Interviewer: One tyrosine on the target's helical surface meets two aromatic rings of the starting nanobody. The target is a DUF664 domain-containing protein from a Gammaproteobacteria bacterium.

Target: MSAPPDDLLDQLLDLVDRLRRESADYLANPGDQQLWYNRGYANGMVLALRHLQQHDRLGDRLPDEPGAVDGHVSMPWGKAYRHGETVGRRETFEITGSKSS

Starting binder: QVQLVESGGGLVQAGGSLRLSCAASGFTVDTFATAWYRQAPGKEREWVAAIYGGIGIARYADSVKGRFTISRDNAKNTVYLQMNSLKPEDTAVYYCNVEVPGPDWVEENYWGQGTQVTVSA

Computed backbone of the complex, before any changes:
């Protein structure tokens, strides 16, 4: 598997940083489904880049705590987060030309 | 609700150009990825290109790289496929596609009705 181009990775990481900054308070805003979707999307991107062995480029961008949304999974905002995570992971694999499985 | 309407197809000689449009409603093209697919007679539908929502990055099938360009106009909520250096092998019905979540955040696929592109030798 060839590594993604550096400029592509920079654009992906810039998007992660923007989405995380904009959604930093998502846990305090359980009614804001778009905020939770955006947070999940960013987490999905991080998870995909970890799978692609991009640890050096990720730096200290860790995944969200594994149980952070467990208490919300049946609520619309928890579903939004999970869906965003799925889409963010999938699209990151597609953009980098990689298979998710 | 979600609708996709393709236009811009037609008959063109090899080496020519066409620009396809996909007018979207019920979602915004700067949030959700939009893709072009094509289906030639007797063949399976194949992915051609995609433009991804928030990031705006484009990806292409190997068979069209360097000849086709996908783009979008967020103000018109429209995605374009600029097709240059057309070959008879590009003859197909071209479809746009989006995956957009419904009210319970379950993803649903939407397709346009397609636009015919015919490239004569």
């Amino acid at each position: 598997m060839s590594a993604p181009p550096d400029d592509l990775l920079d654009q992906l990481l810039d998007l992660v940083d923007r989405l995380r900054r904009e959604s930093a308070d998502y846990l305090a805003n359980p009614g804001d489904q778009q905020l939770w979707y955006n947070r999940g999307y960013a987490n999905g991107m991080v998870l995909a880049l970890r799978h692609l062995q991009q640890h050096d480029r990720l730096g200290d961008r860790l995944p969200d705590e594994p149980g952070a949304v467990d208490g919300h999974v049946s609520m619309p905002w928890g579903k939004a987060y999970r869906h965003g995570e799925t889409v963010g992971r999938r699209e990151t694999f597609e953009i980098t030309g990689s298979k998710s499985s | 609700q979600v609708q996709l309407v393709e236009s811009g197809g037609g008959l063109v000689q090899a080496g020519g150009s066409l620009r396809l449009s996909c007018a979207a409603s019920g979602f915004t093209v700067d949030t959700f990825a939009t893709a072009w697919y094509r289906q030639a007679p007797g063949k399976e539908r194949e992915w051609v290109a995609a433009i991804y929502g928030g990031i705006g990055i484009a990806r292409y099938a190997d068979s069209v790289k360097g000849r086709f360009t996908i783009s979008r106009d967020n103000a018109k909520n429209t995605v374009y496929l600029q097709m240059n250096s057309l070959k008879p092998e590009d003859t197909a019905v071209y479809y746009c596609n989006v995956e957009v979540p419904g009210p319970d955040w379950v993803e649903e696929n939407y397709w346009g009705q397609g636009t015919q592109v015919t490239v004569s030798a």

Numbering runs sequentially along each chain, without an antibody scheme. How do they meet?

Designer: That tyrosine is Y37, and the rings are binder F32 in CDR1 and W105 in CDR3. CDR2 covers target L8, L12, L15 and I95, while CDR3 forms salt bridges with target R90. All structures and outcomes here are computed predictions, plausible but unmeasured.

Interviewer: The I55Y+R59S design and the starting one bind about equally. True or false?

Designer: False; it is predicted to bind worse. In CDR2, I55 rests against target Q11, L12 and L15, and R59 against target I95. The variant has no reliable placement, and neither replacement can be blamed separately.

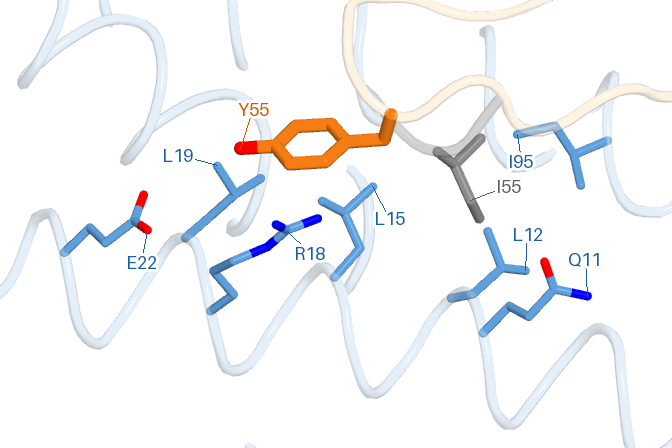
I55Y near target Q11, L12 and L15, with the old side chain gray, the new orange and target residues blue. In every panel, a dashed line is a polar contact in that particular model; the text follows the consensus of the predictions, so the two can differ.

Interviewer: Does F32Y reduce affinity?

Designer: No, predicted affinity increases. The ring stays against target Y37, and the added hydroxyl allows a hydrogen bond to target Q34, the likely benefit. This becomes the working design.

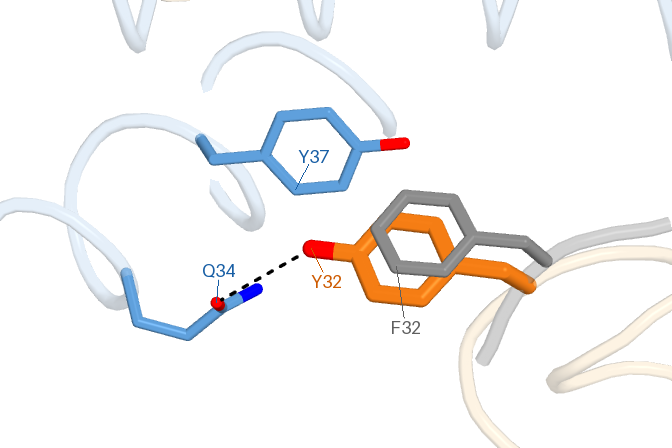
F32Y beside target Q34 and Y37.

Interviewer: Should Y52M be avoided?

Designer: As a single replacement, yes; predicted binding drops sharply. Binder Y52 lies against target E91 and I95 and hydrogen-bonds to E94. Methionine lacks both ring and hydroxyl, which may be why no convincing complex emerges.

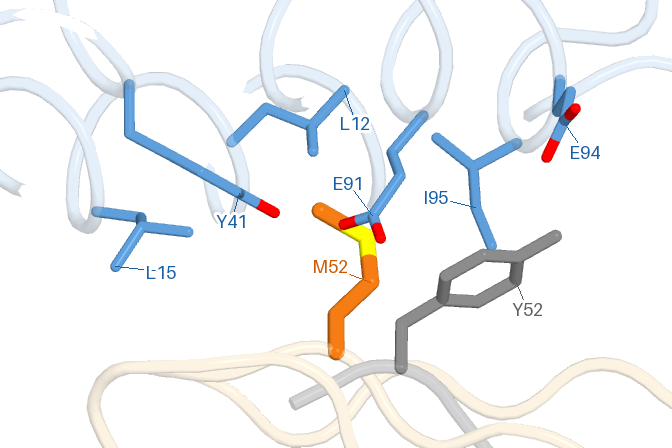
Y52M near target E91, E94 and I95.

Interviewer: Consider Y52M+G54L. Does it raise, lower or preserve binding?

Designer: It raises predicted binding, and both replacements are kept. Binder G54 only grazes target L15 and R18, whereas leucine nestles among target L19, Y37, N38 and Y41. Binder M52 touches target E91, which gains a hydrogen bond from the binder's G53 backbone. Since Y52M alone fares badly, G54L makes the difference, probably by filling a largely hydrophobic hollow.

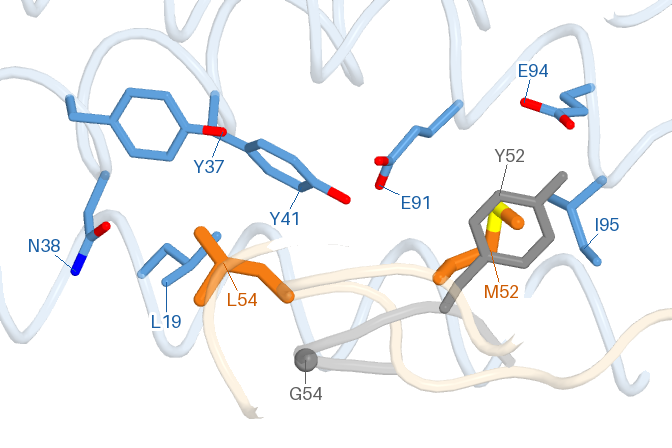
Y52M+G54L with target L19, Y37, N38, Y41 and E91.

Interviewer: What is your best estimate for R59K+D104Y: stronger, weaker or unchanged?

Designer: Weaker, by this prediction. Binder K59 keeps the contact with target I95 and hydrogen-bonds to the E94 backbone. In CDR3, however, Y104 gives up the aspartate's salt bridge with target K79, and W105 loses its bond to target Q33 and its contact with Y37. Those losses may dominate.

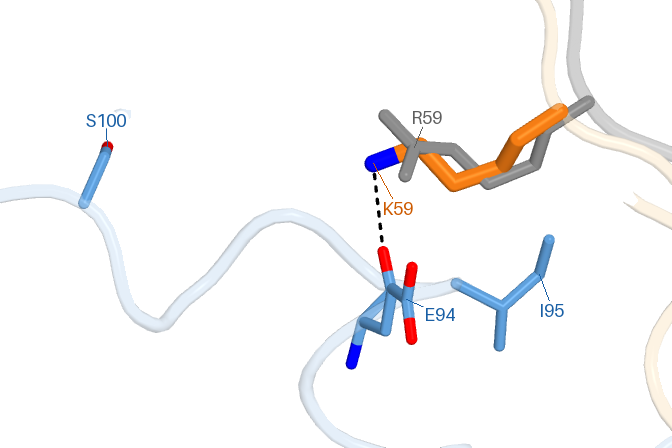
R59K beside target E94 and I95.

Interviewer: Does T31K+P101I bind more tightly than the working design?

Designer: No, far less tightly in the model. Binder K31 still touches target Y37, adding a backbone hydrogen bond, and I101 reaches target T86 as well as H83. But the binder shifts, pulling its Y32 off target Y37 and its W105 off target Q33, which may outweigh the gains.

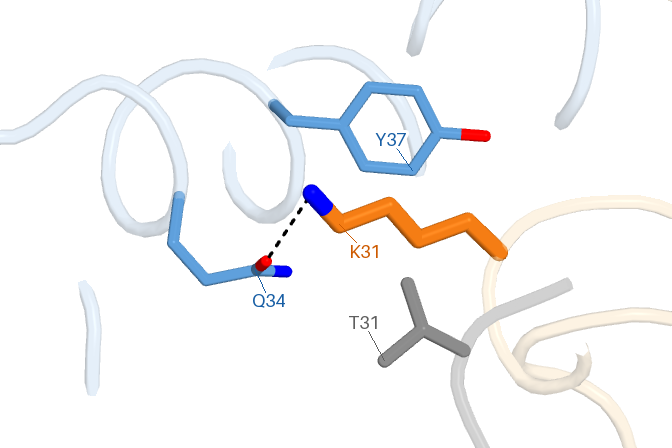
T31K near target Q34 and Y37.

Interviewer: L54I+I55R leaves binding about the same. True or false?

Designer: False; predicted binding is far worse, with no dependable pose. Binder I55 now sits among target L12, L15, Y41, M45 and E91, mostly nonpolar surroundings that probably suit arginine poorly. Isoleucine's earlier branching might also spoil the fit at 54.

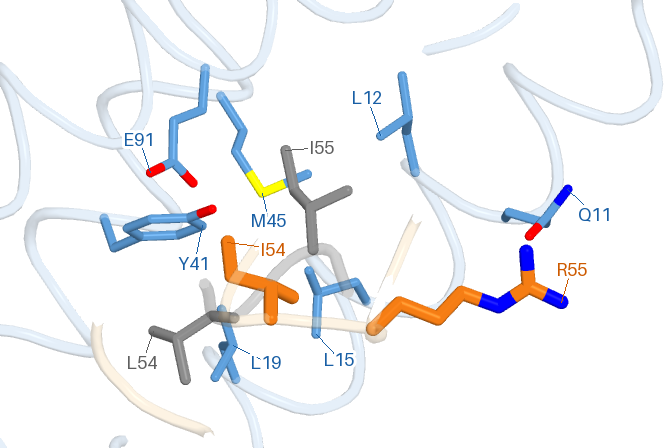
L54I+I55R laid onto the earlier design's pose, near target L12, L15, L19 and Y41.

Interviewer: Does L54A reduce affinity?

Designer: Yes, predicted affinity falls steeply, and the binder's position becomes uncertain. A methyl group presumably cannot span target L19, Y37, N38 and Y41 as leucine does.

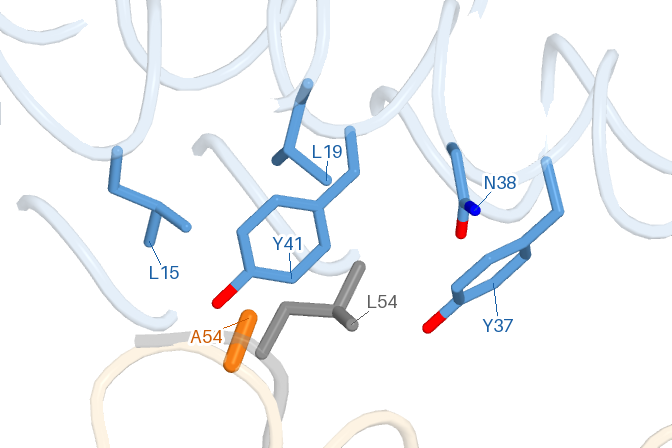
L54A among target L19, Y37, N38 and Y41.

Interviewer: Should Y32K+L54A be avoided?

Designer: Yes, modelled binding drops greatly, without a settled pose. The binder loses its CDR1 ring against target Y37 along with the leucine. L54A is already damaging alone, so lysine's share is unknown.

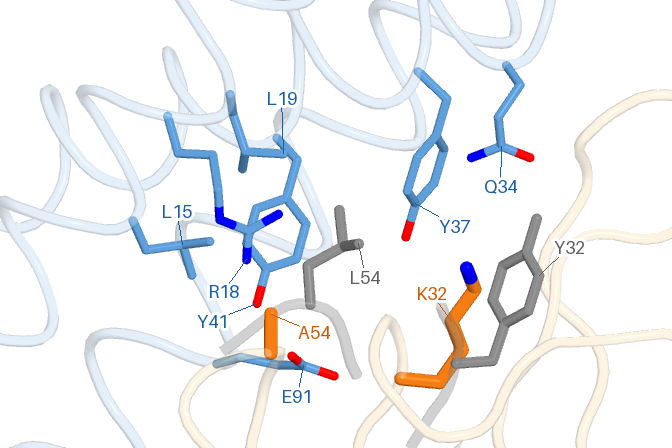
Y32K+L54A near target L19, Q34, Y37 and Y41.

Interviewer: Consider R59H+E99P. Does binding rise, fall or hold?

Designer: It rises greatly in the prediction, and both enter the working design. Binder H59 keeps arginine's contacts with target E94 and I95 and adds a hydrogen bond to E94. Nearby, M52 reaches target I95, I57 reaches target L8, and the L54 backbone bonds to target Y41. Binder position 99 only skims target R90 before and after. Proline might stiffen CDR3, but the two contributions cannot be separated.

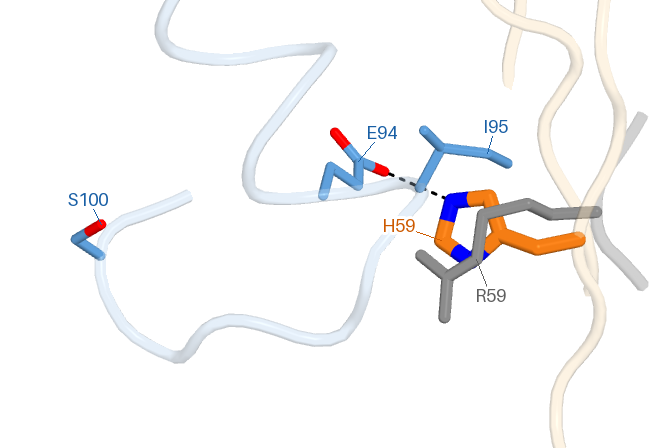
R59H beside target E94 and I95.

Interviewer: How would you estimate the effect of I55W+H59E?

Designer: Much weaker binding is expected. Binder W55 keeps target L12 and L15 but trades Y41, M45 and E91 for L8 and I95, and the backbone bonds from binder 53 through 55 vanish. E59 loses histidine's bond to target E94. Excess bulk and like-charge repulsion are both plausible causes.

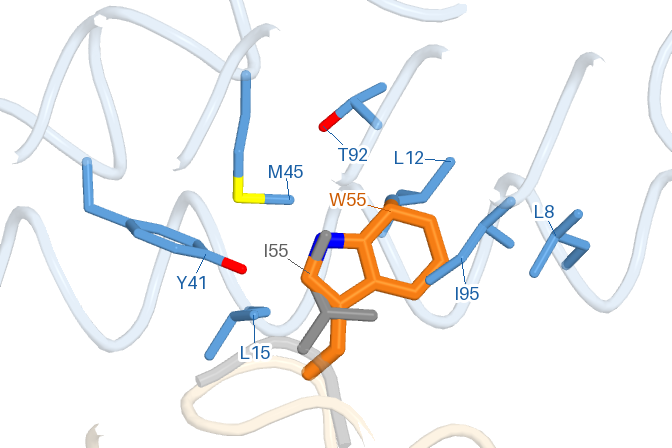
I55W among target L8, L12, L15 and I95.

Interviewer: Does Y32F+M52Y bind more tightly than the working design?

Designer: No, it is predicted to bind far less tightly. Binder F32 still meets target Y37, and Y52 recovers its bond to target E94. Yet the CDR2 backbone loses its bonds to target E91 and Y41. Perhaps tyrosine suits the original loop, while flexible methionine lets the leucine-bearing loop settle, though Y32F may also contribute.

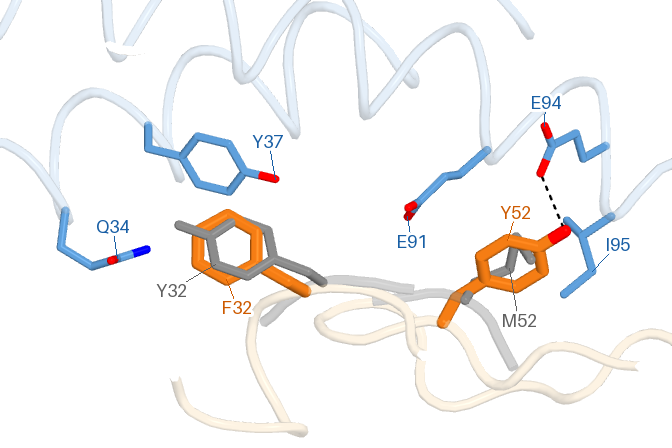
Y32F+M52Y with target Q34, Y37, E91 and E94.

Interviewer: G53R+I55R binds about as well as the working design. True or false?

Designer: False; computed binding is far worse, and no trustworthy arrangement appears. Binder G53 brings its backbone up to target E91, where a long side chain may not fit, and R55 puts charge where isoleucine meets the target's leucines.

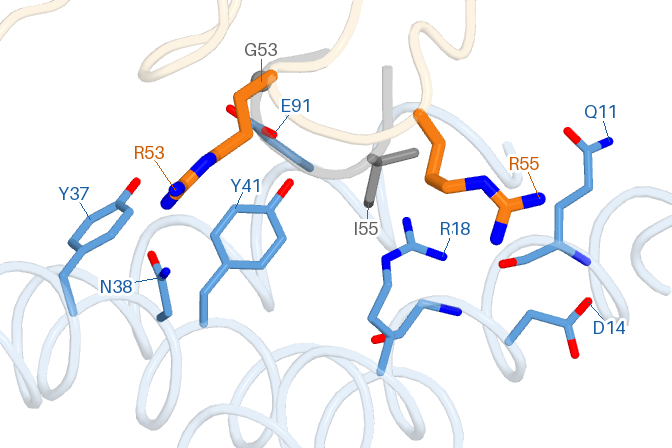
G53R+I55R laid onto the earlier design's pose, near target L15, Y41 and E91.

Interviewer: Does L54F+P99E reduce affinity?

Designer: Yes, predicted affinity decreases greatly. Binder F54 keeps leucine's neighbours and adds target L15, but CDR2 loses its backbone bonds to target Y41 and E91, suggesting the ring is too large. Binder E99 makes no lasting contact, so contacts don't explain any cost of losing proline.

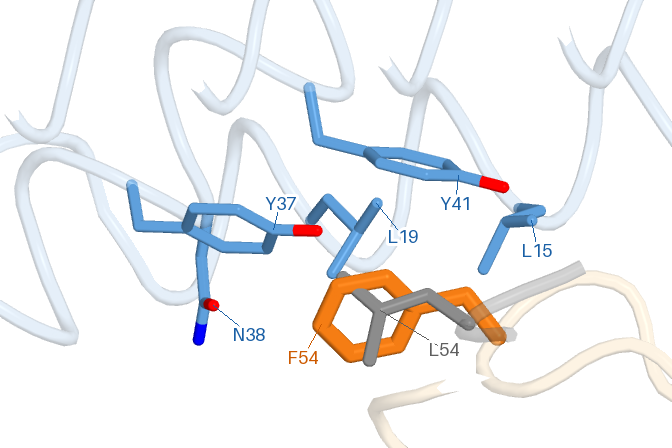
L54F among target L15, L19, Y37, N38 and Y41.

Interviewer: What is your estimate for I55H+D104R?

Designer: It greatly weakens predicted binding. Of isoleucine's target partners, H55 retains only L15, and R104 loses the aspartate's faint contact with target K79. The binder shifts, and its L54 leaves target Y37. Histidine may be too polar here, and arginine may repel K79.

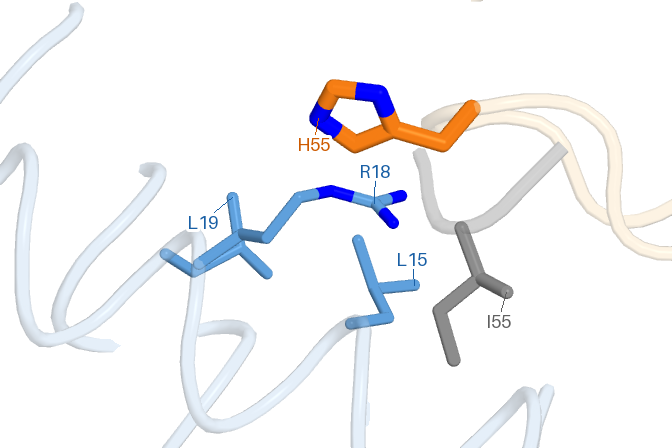
I55H near target L15, R18 and L19, with the old binder laid onto the new pose.

Interviewer: Does Y32K+G53K tighten binding?

Designer: No, modelled binding is far looser, with no clear docking position. Lysines displace both the ring against target Y37 and the glycine bonded to target E91; either could be responsible.

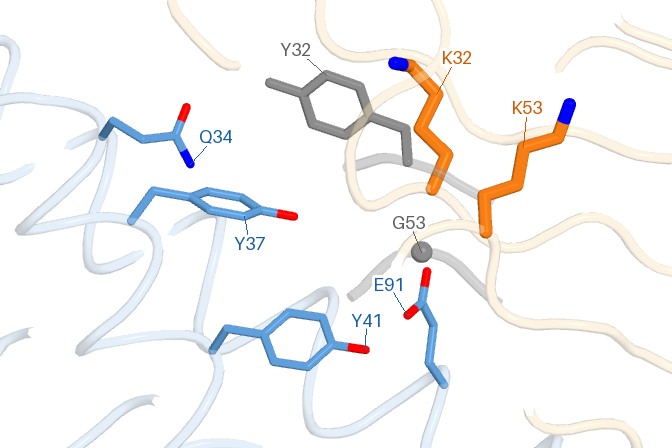
Y32K+G53K near target Q34, Y37, Y41 and E91.

Interviewer: Which design is best overall?

Designer: F32Y+Y52M+G54L+R59H+E99P, predicted to bind far better than the start, with a confidently modelled interface.

Its sequence: QVQLVESGGGLVQAGGSLRLSCAASGFTVDTYATAWYRQAPGKEREWVAAIMGLIGIAHYADSVKGRFTISRDNAKNTVYLQMNSLKPEDTAVYYCNVPVPGPDWVEENYWGQGTQVTVSA

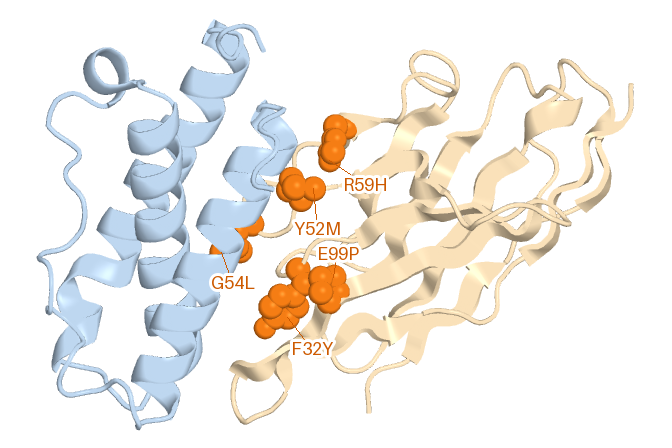
The final complex, target pale blue and binder pale orange, with side chains that differ from the start as orange spheres.

Interviewer: What does this target want from a binder?

Designer: The predictions favor a snug, hydrophobic CDR2: glycine at 53, leucine at 54 between target L19, Y37 and Y41, and isoleucine at 55 against target L12, L15 and M45, with backbone bonds to target E91 and Y41. Alongside that leucine, they favor binder M52, with H59 bonding to target E94 and P99 accompanying it.

Tyrosine at binder 32 covers target Y37. Binder I57, W105 and E107 supply further packing and a salt bridge to target R90, though no replacement tests them. The predictions disfavor shrinking 54, and designs that put charge or bulky rings at 53 through 55. Extra side-chain contacts seem a poor trade for that loop's backbone hydrogen bonds.